Client: How can a small protein grip a surface where exposed leucines and valines lie beside arginines, a short strand and proline-containing loops? That is the site on my target, a peptidase M48 domain-containing protein from Burkholderiaceae.

The target sequence is: MKRYVARCTPWGTIQTGAFFTRLTDEEKSAVLAHEQGHLRNGDPLRRLWWVLSLQILFRPTWVFEQCRRQEFAADAHAVALGHGVGLRRFLLRFPQTSSPIYPNARQRLEALDG

The starting minibinder, 72 residues long, is: DPDPFDLTSDEQLAAVFELLLEIRRNGPSPRTIARLIRYGIHAIVFPPTDEEPPPNAEEVSRRFAEAYRAAK

A model of the two together, with the target as the first chain:
């Protein structure tokens, strides 16, 4: 089983991995709300379009910055639904390194506070 | 080539950036475009998130930042 928490698909589903089972109910709800934020904004379809149209080849920096913005927006969605505490707890328990497409836990926590 | 689904997120991104650099050096081909699409889908559409970071995560991130600068 793959070691991830959750992800969403271009066809409108949320998939959970083995790591999801290690979360408390509060953390699970926050992660699912975060993924629902991606679906509500159409993020998987936008990312799929950027790959298939080769924007990832011609504008890689722009594509990756949009992916990072989508992550912050999904966090904001989870907070708006009342899952801010669960999301903060999740980020404090599972810090991650930053990547071009994924802000780390510190960056996400700072955005929640600001 | 390894199955992208078996790779960590940092390894998937590294594969994407190595493909971008290869295409830049040698030009696009049907094979390299197909690989870029396959790894790109796994890296940004279906990223494996919130996983244990690899020991070389900072080095991988640094390589990606340099590749972005070179691609400007």
């Amino acid at each position: 089983m793959k070691r991830y928490v959750a992800r969403c698909t271009p066809w409108g589903t949320i998939q959970t991995g083995a790591f999801f089972t290690r979360l408390t109910d509060e953390e699970k709800s926050a992660v699912l709300a975060h993924e629902q934020g991606h679906l509500r904004n159409g993020d998987p379809l936008r990312r799929l379009w950027w790959v298939l149209s080769l924007q990832i080849l011609f504008r890689p920096t722009w594509v990756f910055e949009q992916c990072r913005r989508q992550e912050f927006a999904a966090d904001a969605h989870a907070v708006a639904l009342g899952h801010g505490v669960g999301l903060r707890r999740f980020l404090l328990r599972f810090p991650q390194t930053s990547s071009p497409i994924y802000p780390n836990a510190r960056q996400r926590l700072e955005a929640l506070d600001g | 080539d390894p199955d992208p689904f078996d790779l960590t997120s940092d390894e998937q991104l590294a594969a994407v950036f190595e493909l971008l650099l290869e295409i830049r050096r040698n030009g696009p081909s049907p094979r390299t475009i197909a690989r870029l699409i396959r790894y790109g889908i796994h890296a940004i559409v279906f990223p494996p998130t919130d996983e244990e970071p690899p020991p070389n995560a900072e080095e991988v991130s640094r390589r990606f930042a340099e590749a972005y600068r070179a691609a400007k």

Consultant: It has to cover nonpolar surface while leaving charged and backbone groups with partners or access to water. Every structure and outcome here is a computed prediction, and none is an assay measurement. Each round is compared with the reference, the best design so far.

Client: What happens with Ile44Lys, in the binder's second helix?

Consultant: Predicted binding is far weaker. Ile44 lies against target Arg47, Val51, Cys67 and Ile101, with a backbone hydrogen bond to Arg47. The variant has no reliable placement, plausibly because lysine brings positive charge into a largely nonpolar spot beside an arginine.

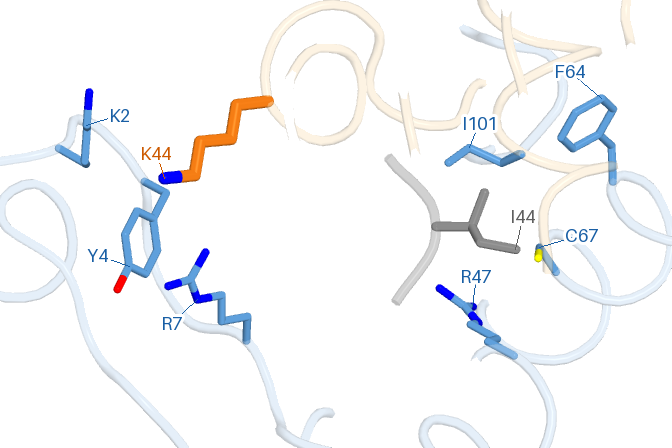
Ile44Lys is overlaid on the reference pose near target Arg47, Cys67 and Ile101, with the old side chain gray, the new one orange and target residues blue. In every panel, a dashed line is a polar contact in that particular model; only those that persist from model to model count as bonds in the text.

Client: And Ile23Trp + Ala71Met, in the first and third helices?

Consultant: That pair is inferior by the score. Ile23 rests on target Leu57, while Ala71 only grazes target Pro60. Both substitutions add bulk, but the resulting pose is uncertain and neither can be blamed separately.

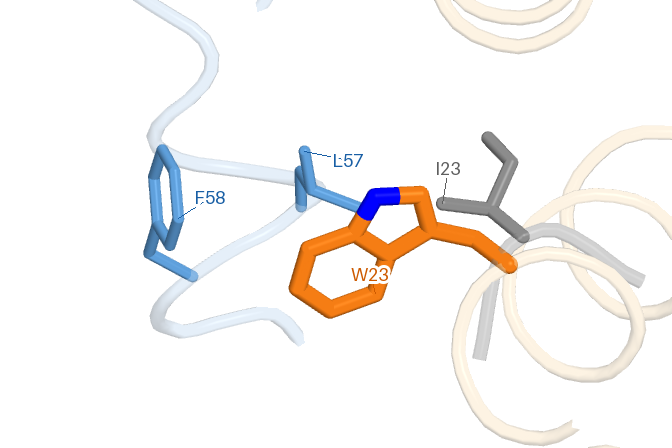
Ile23Trp is shown with target Leu57 and Phe58.

Client: What about Gly40Met, in the second helix?

Consultant: It is expected to reduce affinity. Gly40 sits just within reach of target Val51 and Ile56. There may be too little room for methionine, though no dependable pose confirms a clash.

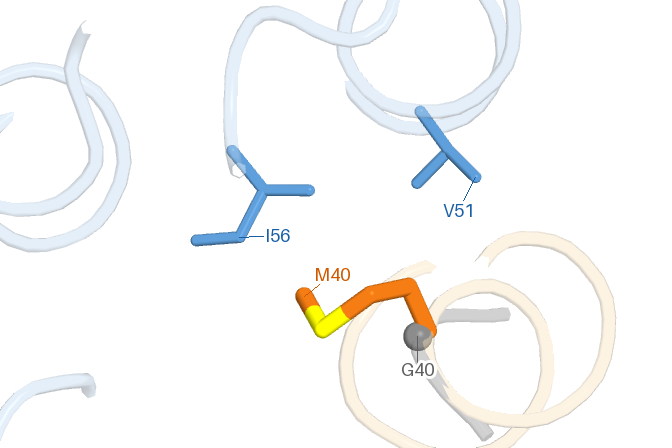
Gly40Met appears beside target Val51 and Ile56.

Client: How does Glu52Asp fare, in the loop after that helix?

Consultant: The variant is predicted to bind more weakly. Glu52 lies along target Arg3 and forms a salt bridge with it. Aspartate keeps the charge but is one carbon shorter, so reach may matter; its own contacts are unresolved.

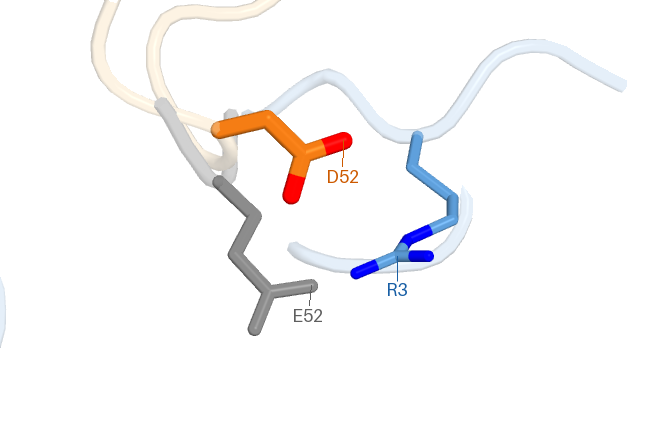
Glu52Asp is drawn with target Arg3.

Client: In the same loop, Phe46Tyr + Pro48Tyr?

Consultant: By the score, this is far inferior. Phe46 contacts target Arg7, Thr9, Pro10 and Trp11, and Pro48 brushes target Tyr4. Burying a hydroxyl or losing proline's rigidity could be costly, but this round gives no trustworthy pose and cannot separate the two.

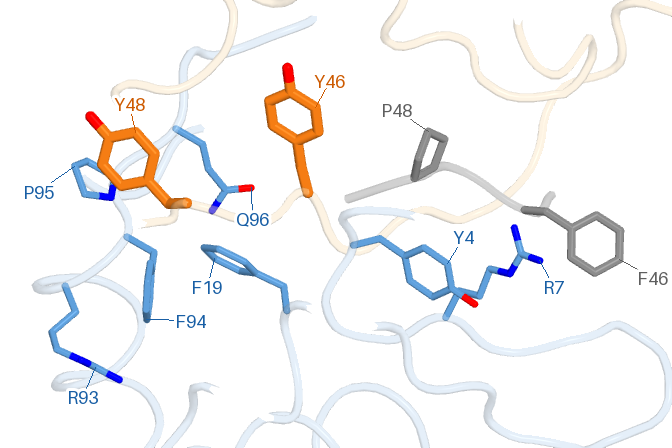
Phe46Tyr + Pro48Tyr is overlaid on the reference pose near target Tyr4, Arg7 and Phe19.

Client: What does Ile44Ser + Ala57Val do?

Consultant: It is expected to reduce affinity sharply, and the binder cannot be placed with confidence. Serine would give up most of Ile44's nonpolar surface, which fits the lysine result. However, Ala57 in the third helix touches target Thr97, and enlarging it may contribute.

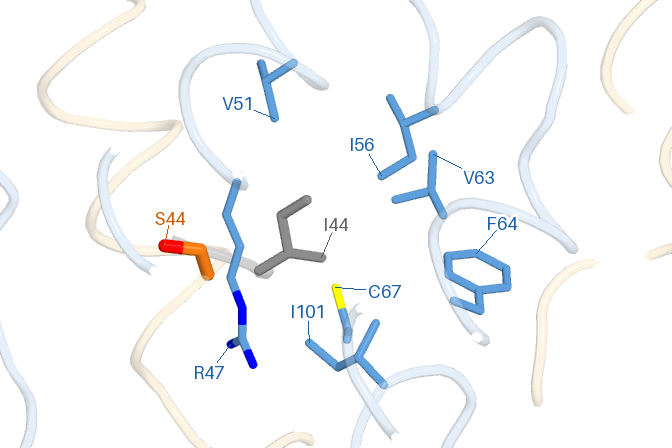
Ile44Ser is shown among target Arg47, Val51, Cys67 and Ile101.

Client: And Asp50Gly, in the loop?

Consultant: Predicted binding is stronger, so this replaces the starting design as the reference. Asp50 has no steady contact, and glycine only skims target residues including Val5, Phe90 and Pro95. Its neighbours gain more: binder Pro48 settles on target Tyr4, and binder Thr49 meets target Ala6 with a hydrogen bond between backbones, although binder Ile44 loses target Cys67. Removing the charge or freeing the backbone probably lets the loop fit along the strand.

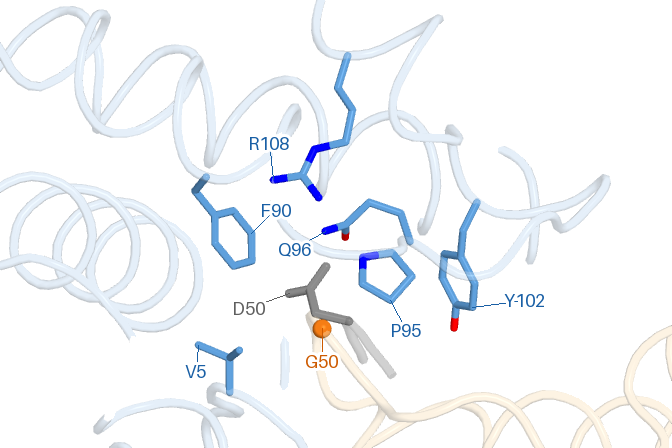
Asp50Gly appears with target Val5, Phe90, Pro95 and Gln96.

Client: What comes of Leu13Met + Lys72Gln?

Consultant: The pair is superior by the score and is carried forward. In the first helix, Leu13 contacts target Ile101 and Tyr102, whereas methionine lies on target Phe64 and Pro100. Binder Pro47 picks up target Ile101, and binder Ile44 loses target Phe64. The terminal residue merely grazes target Thr61 either way, making flexible methionine the likelier contributor, though it is not isolated.

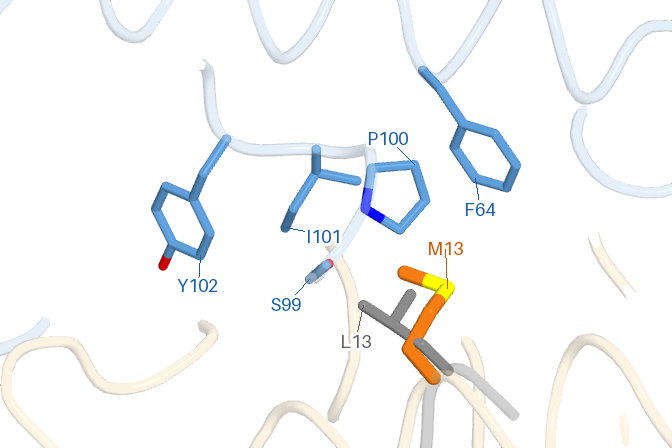
Leu13Met is drawn with target Phe64, Pro100, Ile101 and Tyr102.

Client: Near the binder's amino terminus, Phe5Trp?

Consultant: Predicted binding is about the same, and the reference stays. Tryptophan keeps the backbone hydrogen bond to target Lys2 and adds contact with target Arg7, without evident benefit.

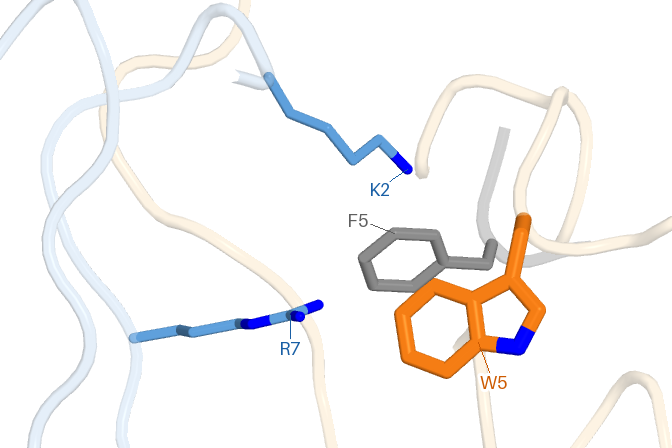
Phe5Trp is shown beside target Lys2 and Arg7.

Client: How about Phe17Leu + Leu20Ile, in the first helix?

Consultant: This variant is predicted to bind more tightly and becomes the reference. Position 17 keeps target Phe64 but releases Pro100, position 20 stays on target Leu57, and binder Ile44 gains target Ile56. The reshaped nonpolar side chains may seat the helices better, but the credit belongs to the pair.

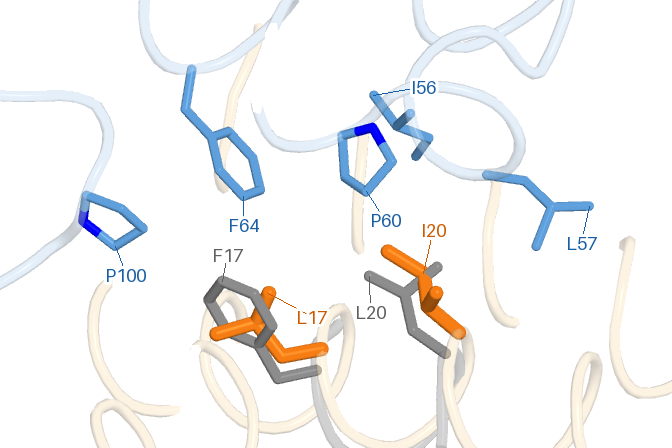
Phe17Leu + Leu20Ile appears with target Ile56, Leu57, Phe64 and Pro100.

Client: And Val45Pro + Glu51Met?

Consultant: Predicted binding is much weaker. At the end of the second helix, Val45 touches target Pro10, Arg47 and Leu48; proline trades Pro10 for Val51. In the loop, methionine loses Glu51's contact with target Tyr4. The pose shifts, and other losses include binder Asp10's hydrogen bond to target Thr97. Proline may distort the helix end, but either substitution could be responsible.

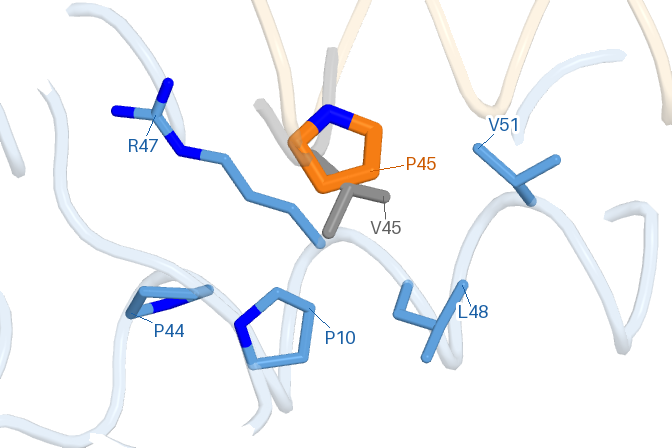
Val45Pro is drawn with target Pro10, Arg47, Leu48 and Val51.

Client: What about Ser61Gln, in the third helix?

Consultant: It is level with the reference by the score and is not kept. Serine lightly contacts target Ser98, and glutamine brushes both Thr97 and Ser98. This polar edge seems to accept either length.

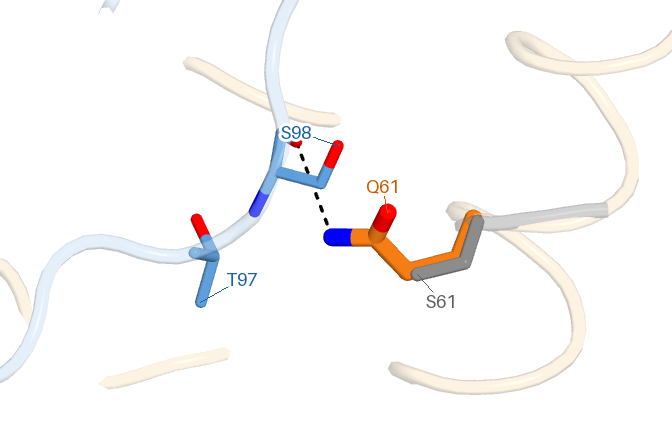
Ser61Gln is shown near target Thr97 and Ser98.

Client: How does Ile37Arg + Tyr68Glu compare?

Consultant: It is predicted to bind far more weakly. Ile37 in the second helix covers target Val51 and Leu54, while Tyr68 in the third covers target Phe64 and Pro100. No convincing pose remains. Both substitutions put charge against nonpolar surface, a likely penalty whose shares are unknown.

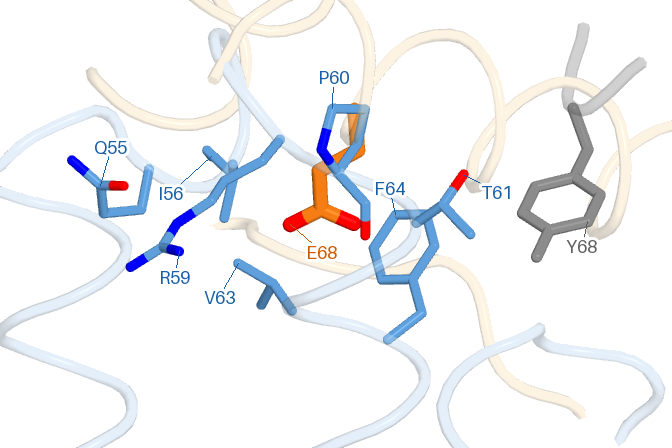
Tyr68Glu is overlaid on the reference pose near target Pro60, Thr61 and Phe64.

Client: And Phe64Met, in the binder's own third helix?

Consultant: That is expected to enhance affinity, and it joins the reference. Both side chains lie on target Ser98 and Ser99. Binder Pro48 gains target Arg7, while binder Pro47 and Pro48 lose contacts with target Tyr102, and binder Phe5 loses its hydrogen bond to target Lys2. Methionine may adapt better to the target loop, but the contacts do not clearly explain the gain.

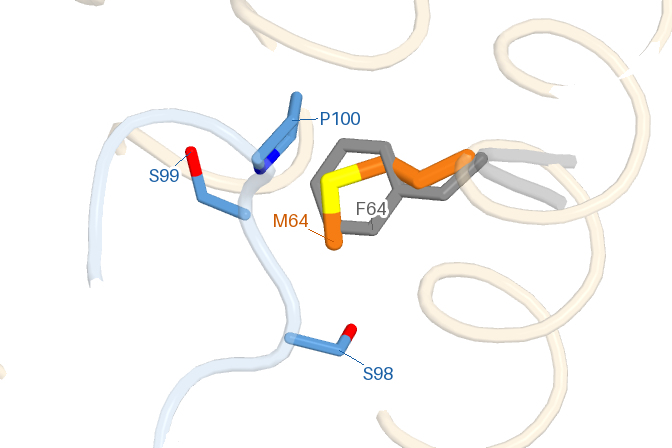
Binder Phe64Met appears with target Ser98, Ser99 and Pro100.

Client: What does Pro48Tyr do alone?

Consultant: Predicted affinity hardly moves, so proline stays. Tyrosine keeps target Tyr4 and Arg7 and adds Lys2. Nearby contacts are traded: binder Thr49 gains a hydrogen bond to target Glu35 but stops resting on Ala6. This casts suspicion on Phe46Tyr in the earlier pair, although the reference has changed since.

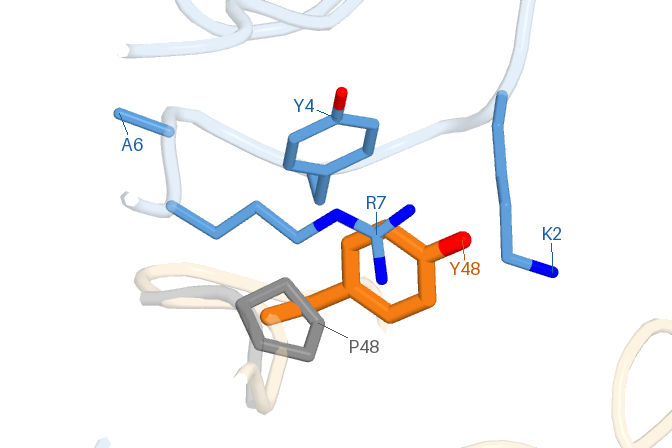
Pro48Tyr is drawn with target Lys2, Tyr4, Ala6 and Arg7.

Client: Next door, Pro47Ala?

Consultant: The result is roughly a tie by the score, leaving the reference in place. Proline sits on target Ile101, which alanine only brushes. Hydrogen bonds gained elsewhere, to target Lys2, Glu35 and Tyr102, may offset the lost packing.

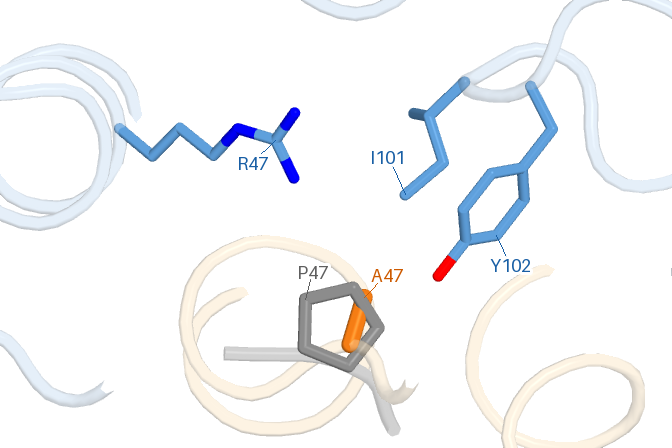
Pro47Ala is shown with target Arg47, Ile101 and Tyr102.

Client: And Pro47Arg?

Consultant: Again predicted binding is essentially unchanged, and proline is retained. Arginine leans on target Tyr102 instead of Ile101, with mixed gains and losses along the binder's helices. This loop position appears to tolerate quite different side chains.

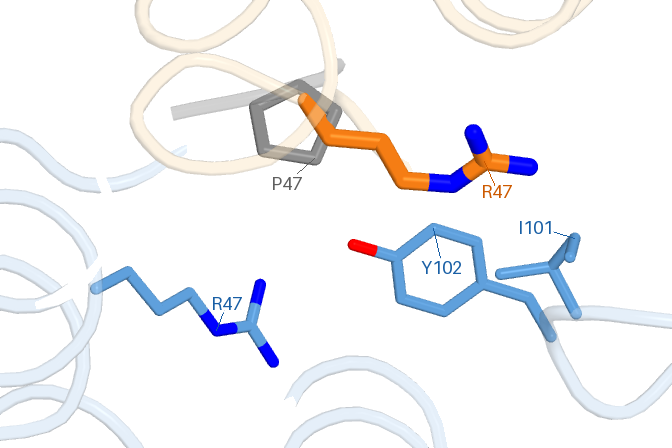
Pro47Arg appears beside target Arg47, Ile101 and Tyr102.

Client: What about Glu52Asp + Met64Phe?

Consultant: Together they are inferior by the score. Aspartate retains the salt bridge to target Arg3 and contact with target Phe19, but loses glutamate's packing and backbone hydrogen bond with Arg3. Position 64 still lies on target Ser98 and Ser99. Separate rounds favor glutamate and methionine at these positions, so both substitutions probably cost something.

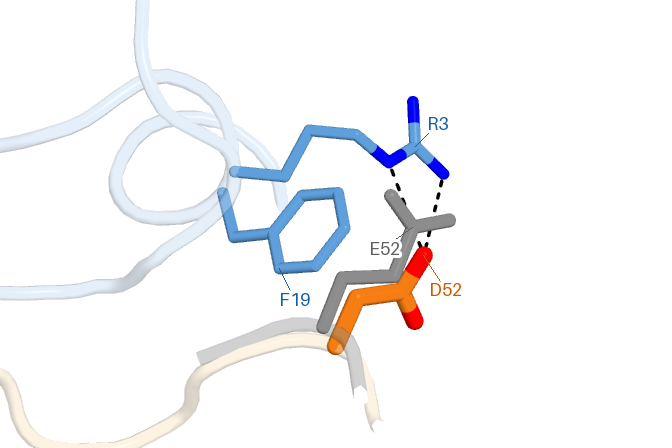
Glu52Asp is drawn with target Arg3 and Phe19.

Client: Which design ranks highest overall?

Consultant: The one carrying Leu13Met + Phe17Leu + Leu20Ile + Asp50Gly + Phe64Met + Lys72Gln. It is far superior to the start by the score, and its interface is predicted with confidence.

Its sequence is: DPDPFDLTSDEQMAAVLELILEIRRNGPSPRTIARLIRYGIHAIVFPPTGEEPPPNAEEVSRRMAEAYRAAQ

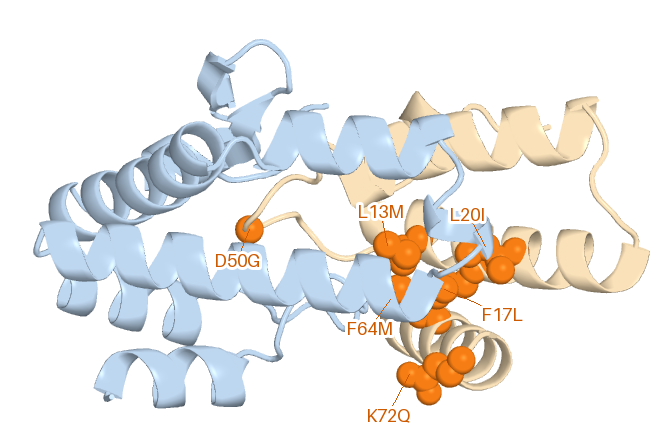
The whole final complex shows the target in pale blue and the binder in pale orange, with side chains that differ from the start as orange spheres.

Client: So what does this target want from a binder?

Consultant: The predictions favor a broad nonpolar face. Binder Ile33, Leu36, Ile37, Ile44 and Val45 cover the target stretch from Arg47 to Leu57, with binder Ile20 and Ile23 also on Leu57. Ile44 has the most direct evidence for needing a hydrophobic side chain. Binder Met13, Leu17 and Tyr68 gather around target Phe64, and methionine is preferred to phenylalanine at binder position 64, against target Ser98 and Ser99.

They also favor a loop that follows the target's amino-terminal segment: binder Phe46 on target Arg7 and Pro10, binder Thr49 pairing backbones with target Val5 and Ala6, glycine at 50, and glutamate at 52 reaching target Arg3. Binder positions 5, 47, 48 and 61 tolerate the single substitutions tried.

They argue against lysine at 44, bulk at 40 and a shorter acid at 52. On the less certain evidence of paired substitutions, they also discourage charge at 37 and 68, serine at 44, proline at 45, tyrosine at 46 and tryptophan at 23.